Engineer: The target is a carboxypeptidase regulatory-like domain-containing protein from Thiomonas sp. X19, possibly just one domain of it: MKHFPTSLKCVALLAAALLPLAASQAHAAAIHTQGSIQYVCGGVGQGSLQKMQAQAAKFNLGFWMVKGPQGEYLANVPVKVMQNGKTLAKFTVGGPLCYLKAPAGTYTIEGRHDGQLRTIRAQSGTTAHYLRW

The starting design is a 71-residue minibinder: SAEEEAEIARLRREIERLMRELRKMGETAIAEDAAEYFEYANGRPAGERIREYRRLLTYLRDQRKSLEAAQ

Modelled complex:
Amino acid sequence: MKHFPTSLKCVALLAAALLPLAASQAHAAAIHTQGSIQYVCGGVGQGSLQKMQAQAAKFNLGFWMVKGPQGEYLANVPVKVMQNGKTLAKFTVGGPLCYLKAPAGTYTIEGRHDGQLRTIRAQSGTTAHYLRW
Amino acid sequence: SAEEEAEIARLRREIERLMRELRKMGETAIAEDAAEYFEYANGRPAGERIREYRRLLTYLRDQRKSLEAAQ
């Protein structure tokens, strides 16, 4: 009768193929600051929007920039964020959506597209504002 | 319908052309962002697809125009 086989001291080196589980880390989009206004703006793709949404709790304002009855997305819109007749921030938005953090209140947001000015009054507490051409 | 399919084909060609132009201009990140939206649109029913392509096309035309104006 054969005795016990020799003990298994073979540590199988599982060469884990390190598939890094690259969790696609949705890197937080860079926040910009002008005075009391912080903002982040994104493109149209899911990855861009995920980066913005990862920081959504930090923001109390936002706006889309669209045209026509289909809500066509605009890009590279120069904007001003104003309050009480003063310009608080001025920047050009590369994509159709910005989130902002600002002191509680109501702001005037002005955008220019194809030579056309549009303005809205945007009360803090929601990101669902629209500049529409 | 045949009219819808022809319009889809036309819009797809124009979107692909504009994304190639953006890549040639060095704007690979913008083109990749647009490509993500294009894939989303490609998954829509044909009638919705045309609308989503038109939304993307306006965005791409704005991007292209702004880059040319910066020259």

How does it sit?

Analyst: The binder's helix 2 meets the target from Gly43 to Gly47. Helix 3 runs along target residues Gln70 to Asn76, also reaching Gly94, Pro96, His113 and Asp114. All structures and outcomes here are computed, with no measured affinities behind them.

Engineer: What does R51I, in helix 3, do?

Analyst: It gives a predicted gain and becomes the running best. Isoleucine packs against target Gln70 as arginine does, so that contact seems to need no charge. Elsewhere, binder Ser66 gains a hydrogen bond to target Asn76, and binder Arg55 loses one to target Tyr73.

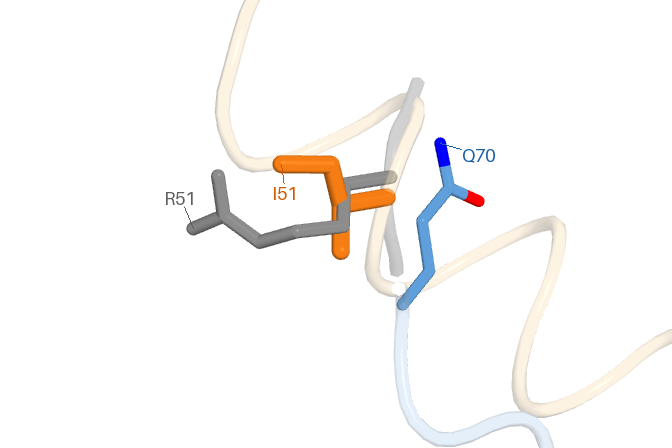
R51I beside target Gln70, with the old side chain gray, the new one orange and target residues blue. Dashes in these pictures mark polar contacts in a single prediction; the discussion ignores those that don't recur across predictions.

Engineer: And E36V in helix 2, with R55L and L56S in helix 3?

Analyst: Predicted binding is greatly reduced, with no reliable placement. Glu36 hydrogen-bonds to the target backbone at Gln46 and Gly47, and Arg55 at Gln70 and Gly71, which hydrocarbon side chains cannot do. Leu56 only grazes target Val44. The edits' separate effects are unknown.

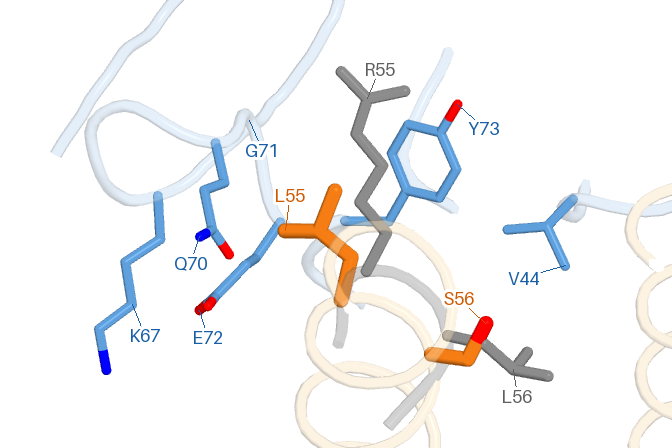
R55L and L56S overlaid on the earlier pose, near target Val44 and Gln70 to Tyr73.

Engineer: What about E36D, Y37M and Q63W?

Analyst: That variant is a much poorer predicted binder, and its pose is uncertain. In the running best, Tyr37 of helix 2 rests on target Val44 and Tyr73, while Gln63 of helix 3 hydrogen-bonds to target Asn76 and the Gly94 backbone. Tryptophan may be too bulky there, but any of the edits could be responsible.

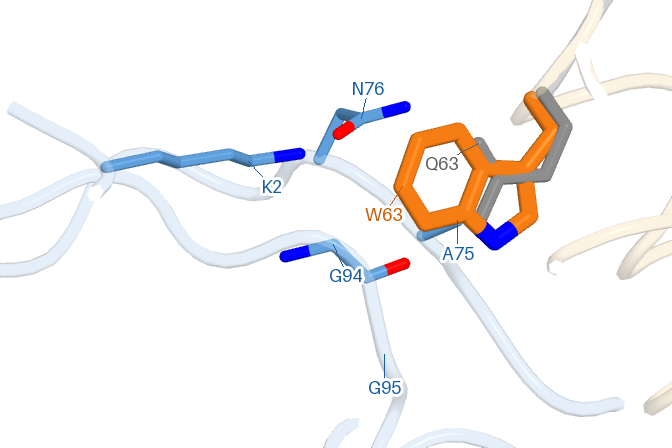
Q63W overlaid on the earlier pose, near target Ala75, Asn76 and Gly94.

Engineer: How does T58F, in helix 3, fare?

Analyst: It brings a large predicted loss and no dependable pose. Threonine packs against target Glu72 and hydrogen-bonds to it. Phenylalanine lacks the hydroxyl and probably crowds this polar spot.

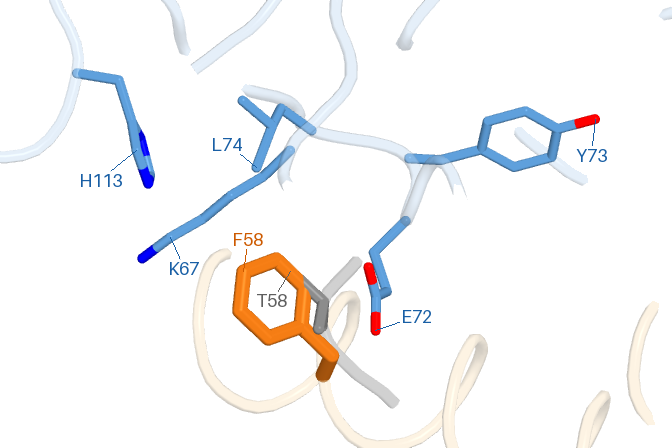
T58F near target Glu72, Tyr73 and Leu74.

Engineer: Suppose we combine D33E, R54F and R55E?

Analyst: Predicted binding is sharply reduced, and the binder has no settled position. Asp33, in helix 2, hydrogen-bonds to the target backbone at Val44 and Gly45, while Arg54 is peripheral. Replacing Arg55 with glutamate would put like charges together at target Glu72, one possible cause among several.

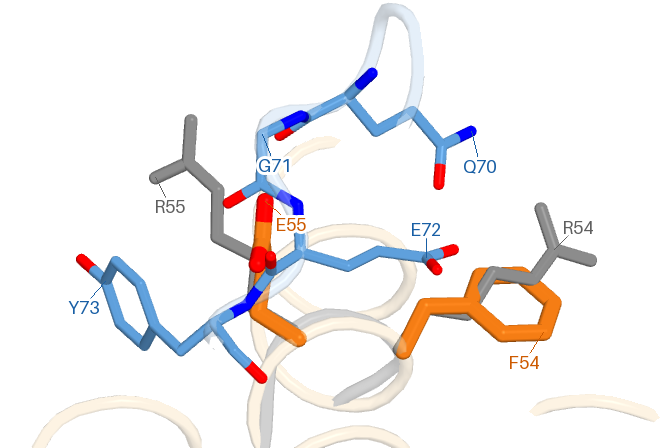
R55E and R54F overlaid on the earlier pose, near target Gln70 to Tyr73.

Engineer: And Y37A alone?

Analyst: The predicted loss is large, leaving the docking uncertain. Alanine cannot span target Val44 and Tyr73 as the ring does, and this design may depend on that packing.

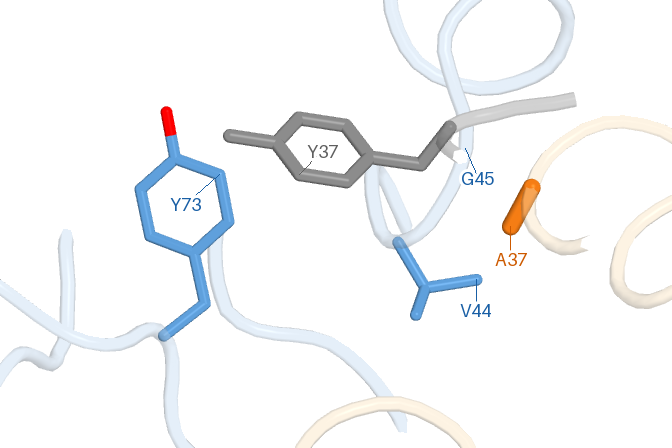
Y37A near target Val44, Gly45 and Tyr73.

Engineer: What comes of I51L, D62L and Q63L, all in helix 3?

Analyst: They make a far poorer predicted binder, without a trustworthy pose. Asp62 hydrogen-bonds to target His113 and the Ala75 backbone. Leucines can replace neither those bonds nor Gln63's, though the change beside target Gln70 could also contribute.

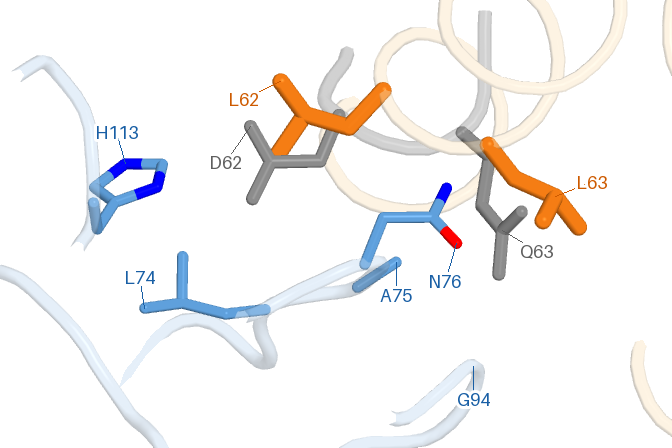
D62L and Q63L near target Ala75, Asn76, Gly94 and His113.

Engineer: What does E36D do by itself?

Analyst: Predicted binding is greatly reduced. Yet the shorter acid keeps the backbone bonds to target Gln46 and Gly47 and adds packing on Gly45 and Gln46, while binder Asp33 gains a hydrogen bond to target Ser48. The contacts don't explain the loss.

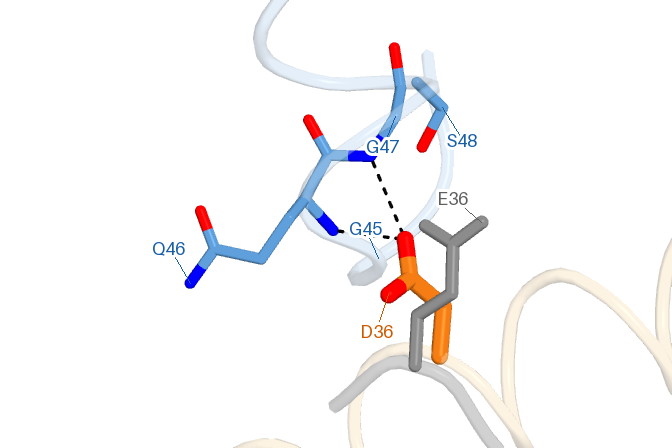
E36D beside target Gly45 to Ser48.

Engineer: And Y59F, in helix 3?

Analyst: There is a large predicted loss, with no convincing placement. Tyr59 nestles among target Val44, Tyr73, Ala75 and Pro96. Only its hydroxyl is removed, and its hydrogen bond to Tyr73 joins the two backbones, so the cause is unclear.

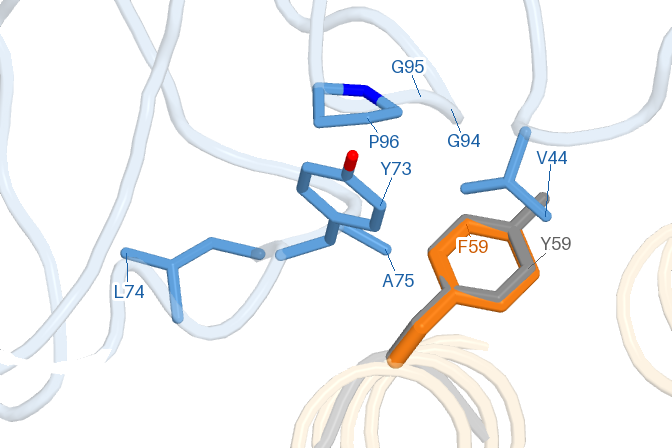
Y59F overlaid on the earlier pose, among target Val44, Tyr73, Ala75 and Pro96.

Engineer: How about S66A, further along that helix?

Analyst: Predicted binding is improved, making this the running best. Alanine gives up serine's hydrogen bond to target Asn76 but keeps the packing. Its stronger preference for helices may outweigh the lost bond.

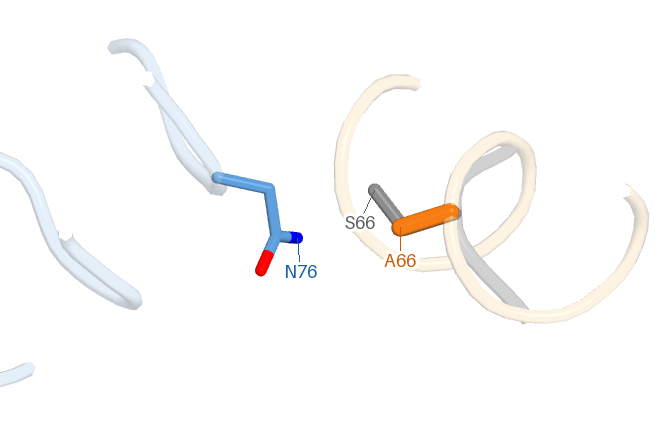
S66A beside target Asn76.

Engineer: With Ala66 in place, what does E36D do?

Analyst: It is a poorer predicted binder than the running best. Aspartate again holds the target backbone at Gln46 and Gly47 and adds packing on Gly45, so no missing contact accounts for this.

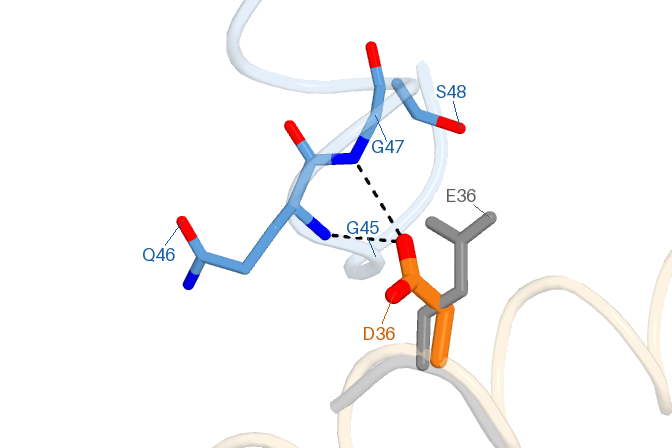
E36D near target Gly45, Gln46 and Gly47.

Engineer: And L56Y, Y59D and D62L together?

Analyst: Predicted binding is heavily reduced, and no pose emerges clearly. A charge replaces Tyr59's ring in a largely nonpolar patch, Asp62's hydrogen bonds become impossible, and position 56 grows near target Val44. Any of these might hurt.

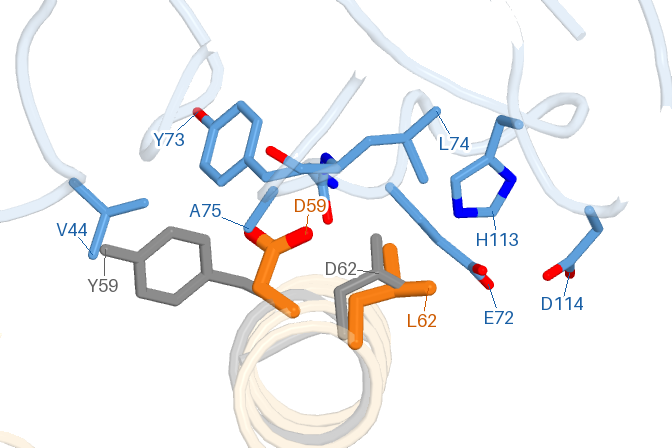
Y59D and D62L overlaid on the earlier pose, near target Val44, Tyr73, Ala75 and His113.

Engineer: What about R54Y, in helix 3?

Analyst: That edit gives a predicted loss. Both side chains only brush target Glu72, though arginine's charge may attract that acid from a distance.

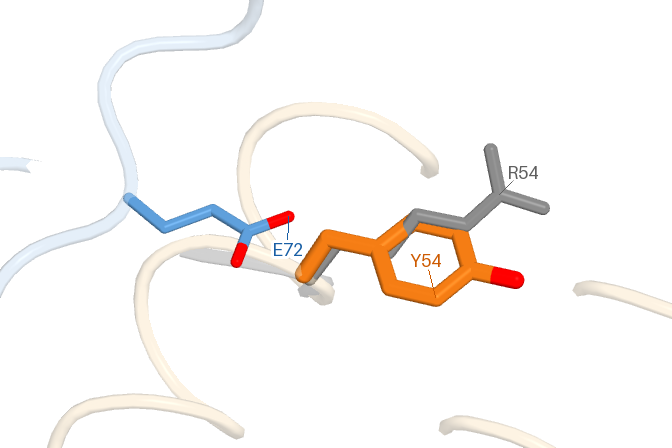
R54Y near target Glu72.

Engineer: How does Y59F fare on this running best?

Analyst: It is again a much poorer predicted binder. This time the ring is placed, keeping the same packing and the backbone bond to target Tyr73. The hydroxyl seems to matter for a reason these contacts don't reveal.

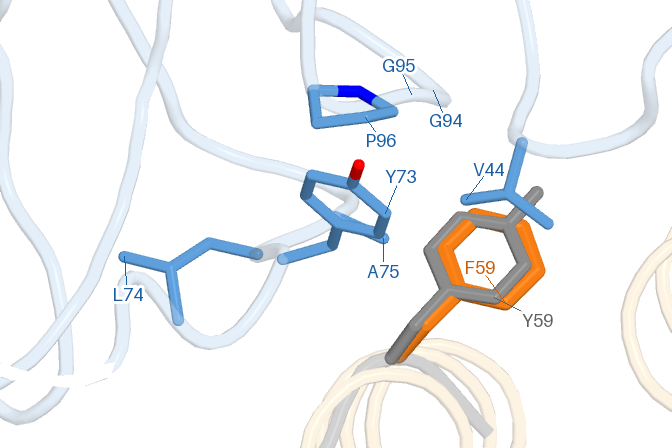
Y59F among target Val44, Tyr73, Ala75 and Pro96.

Engineer: And T58S?

Analyst: A predicted gain makes it the running best. Serine still packs on target Glu72, but its hydrogen bond goes to the target's Tyr73 backbone instead. Taken with the phenylalanine result, this suggests a small hydroxyl side chain suits the site.

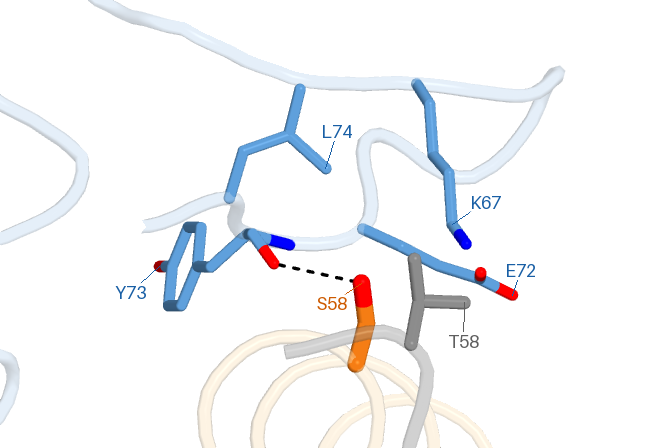
T58S beside target Glu72 and Tyr73.

Engineer: What does E36Y do?

Analyst: Predicted binding is greatly reduced, with the pose in doubt. Glu36 here lies against target Gly45 and bonds to the backbone of Gln46 and Gly47, at the start of a helix. Exposed backbone amides in such places suit a carboxylate, which a bulky phenol probably imitates poorly.

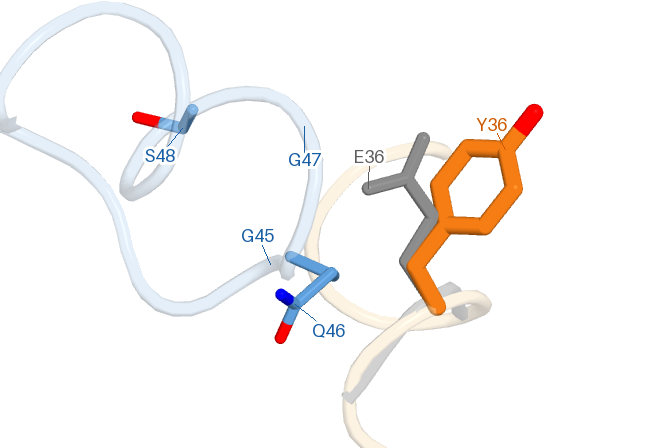
E36Y overlaid on the earlier pose, near target Gly45 to Ser48.

Engineer: And E36D and Y37A with L67A, in helix 3?

Analyst: This variant is a better predicted binder and becomes the running best. Asp36 keeps the backbone bonds and adds packing on target Gln46. Ala37 still touches target Val44 but not Tyr73, and position 67 has no steady contact before or after. Binder Asp33 gains a bond to target Ser48 and binder Tyr40 packs on target Gln46, while Ile51 leaves target Gln70. E36D and Y37A each hurt alone in earlier designs, so context seems to matter, and no single edit can take the credit.

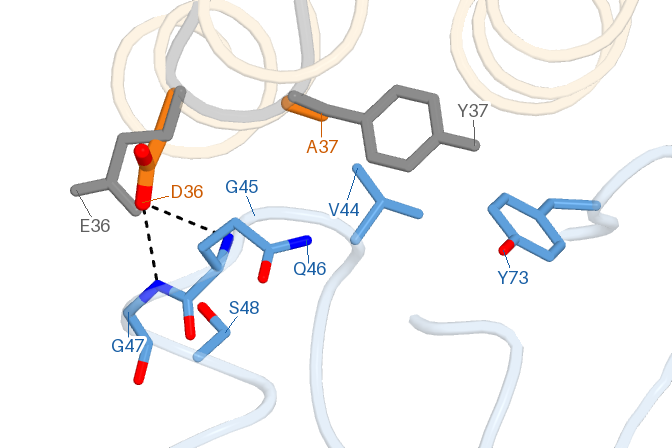
E36D and Y37A near target Val44 to Ser48 and Tyr73.

Engineer: Which design is best overall?

Analyst: That one, carrying E36D, Y37A, R51I, T58S, S66A and L67A. It is a far better predicted binder than the start, with a confidently modelled interface. Its sequence is: SAEEEAEIARLRREIERLMRELRKMGETAIAEDAADAFEYANGRPAGERIIEYRRLLSYLRDQRKAAEAAQ

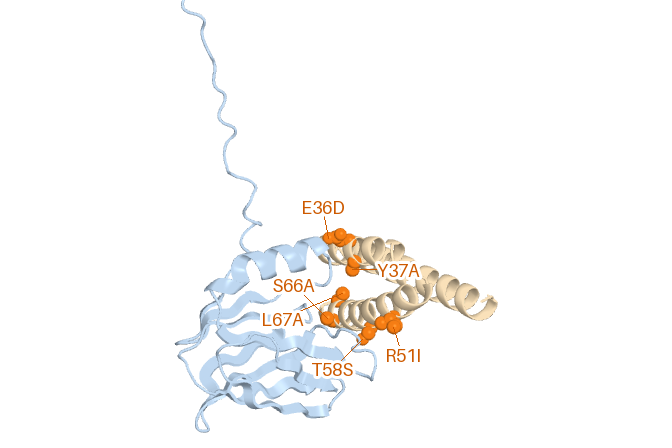
The final complex, with the target pale blue, the binder pale orange and side chains that differ from the start as orange spheres.

Engineer: So what does this target want from a binder?

Analyst: The predictions favor polar groups that meet its exposed backbone, arranged around a central tyrosine. On binder helix 2, that means acids at 33 and 36, facing target Val44 to Ser48. Aspartate at 36 and alanine at 37 are favored only in combination, alongside Ala67.

On helix 3, they favor Tyr59 against target Val44, Tyr73, Ala75 and Pro96, a small hydroxyl at 58, alanine at 66, and isoleucine over arginine at 51. Binder Arg55, Asp62 and Gln63 supply further backbone bonds, though none is edited alone, and the unedited Lys65 forms a salt bridge with target Asp114.

They disfavor aromatic replacements at 36, 54 and 58, removing Tyr59's hydroxyl, and combinations that trade the backbone-binding side chains for nonpolar ones.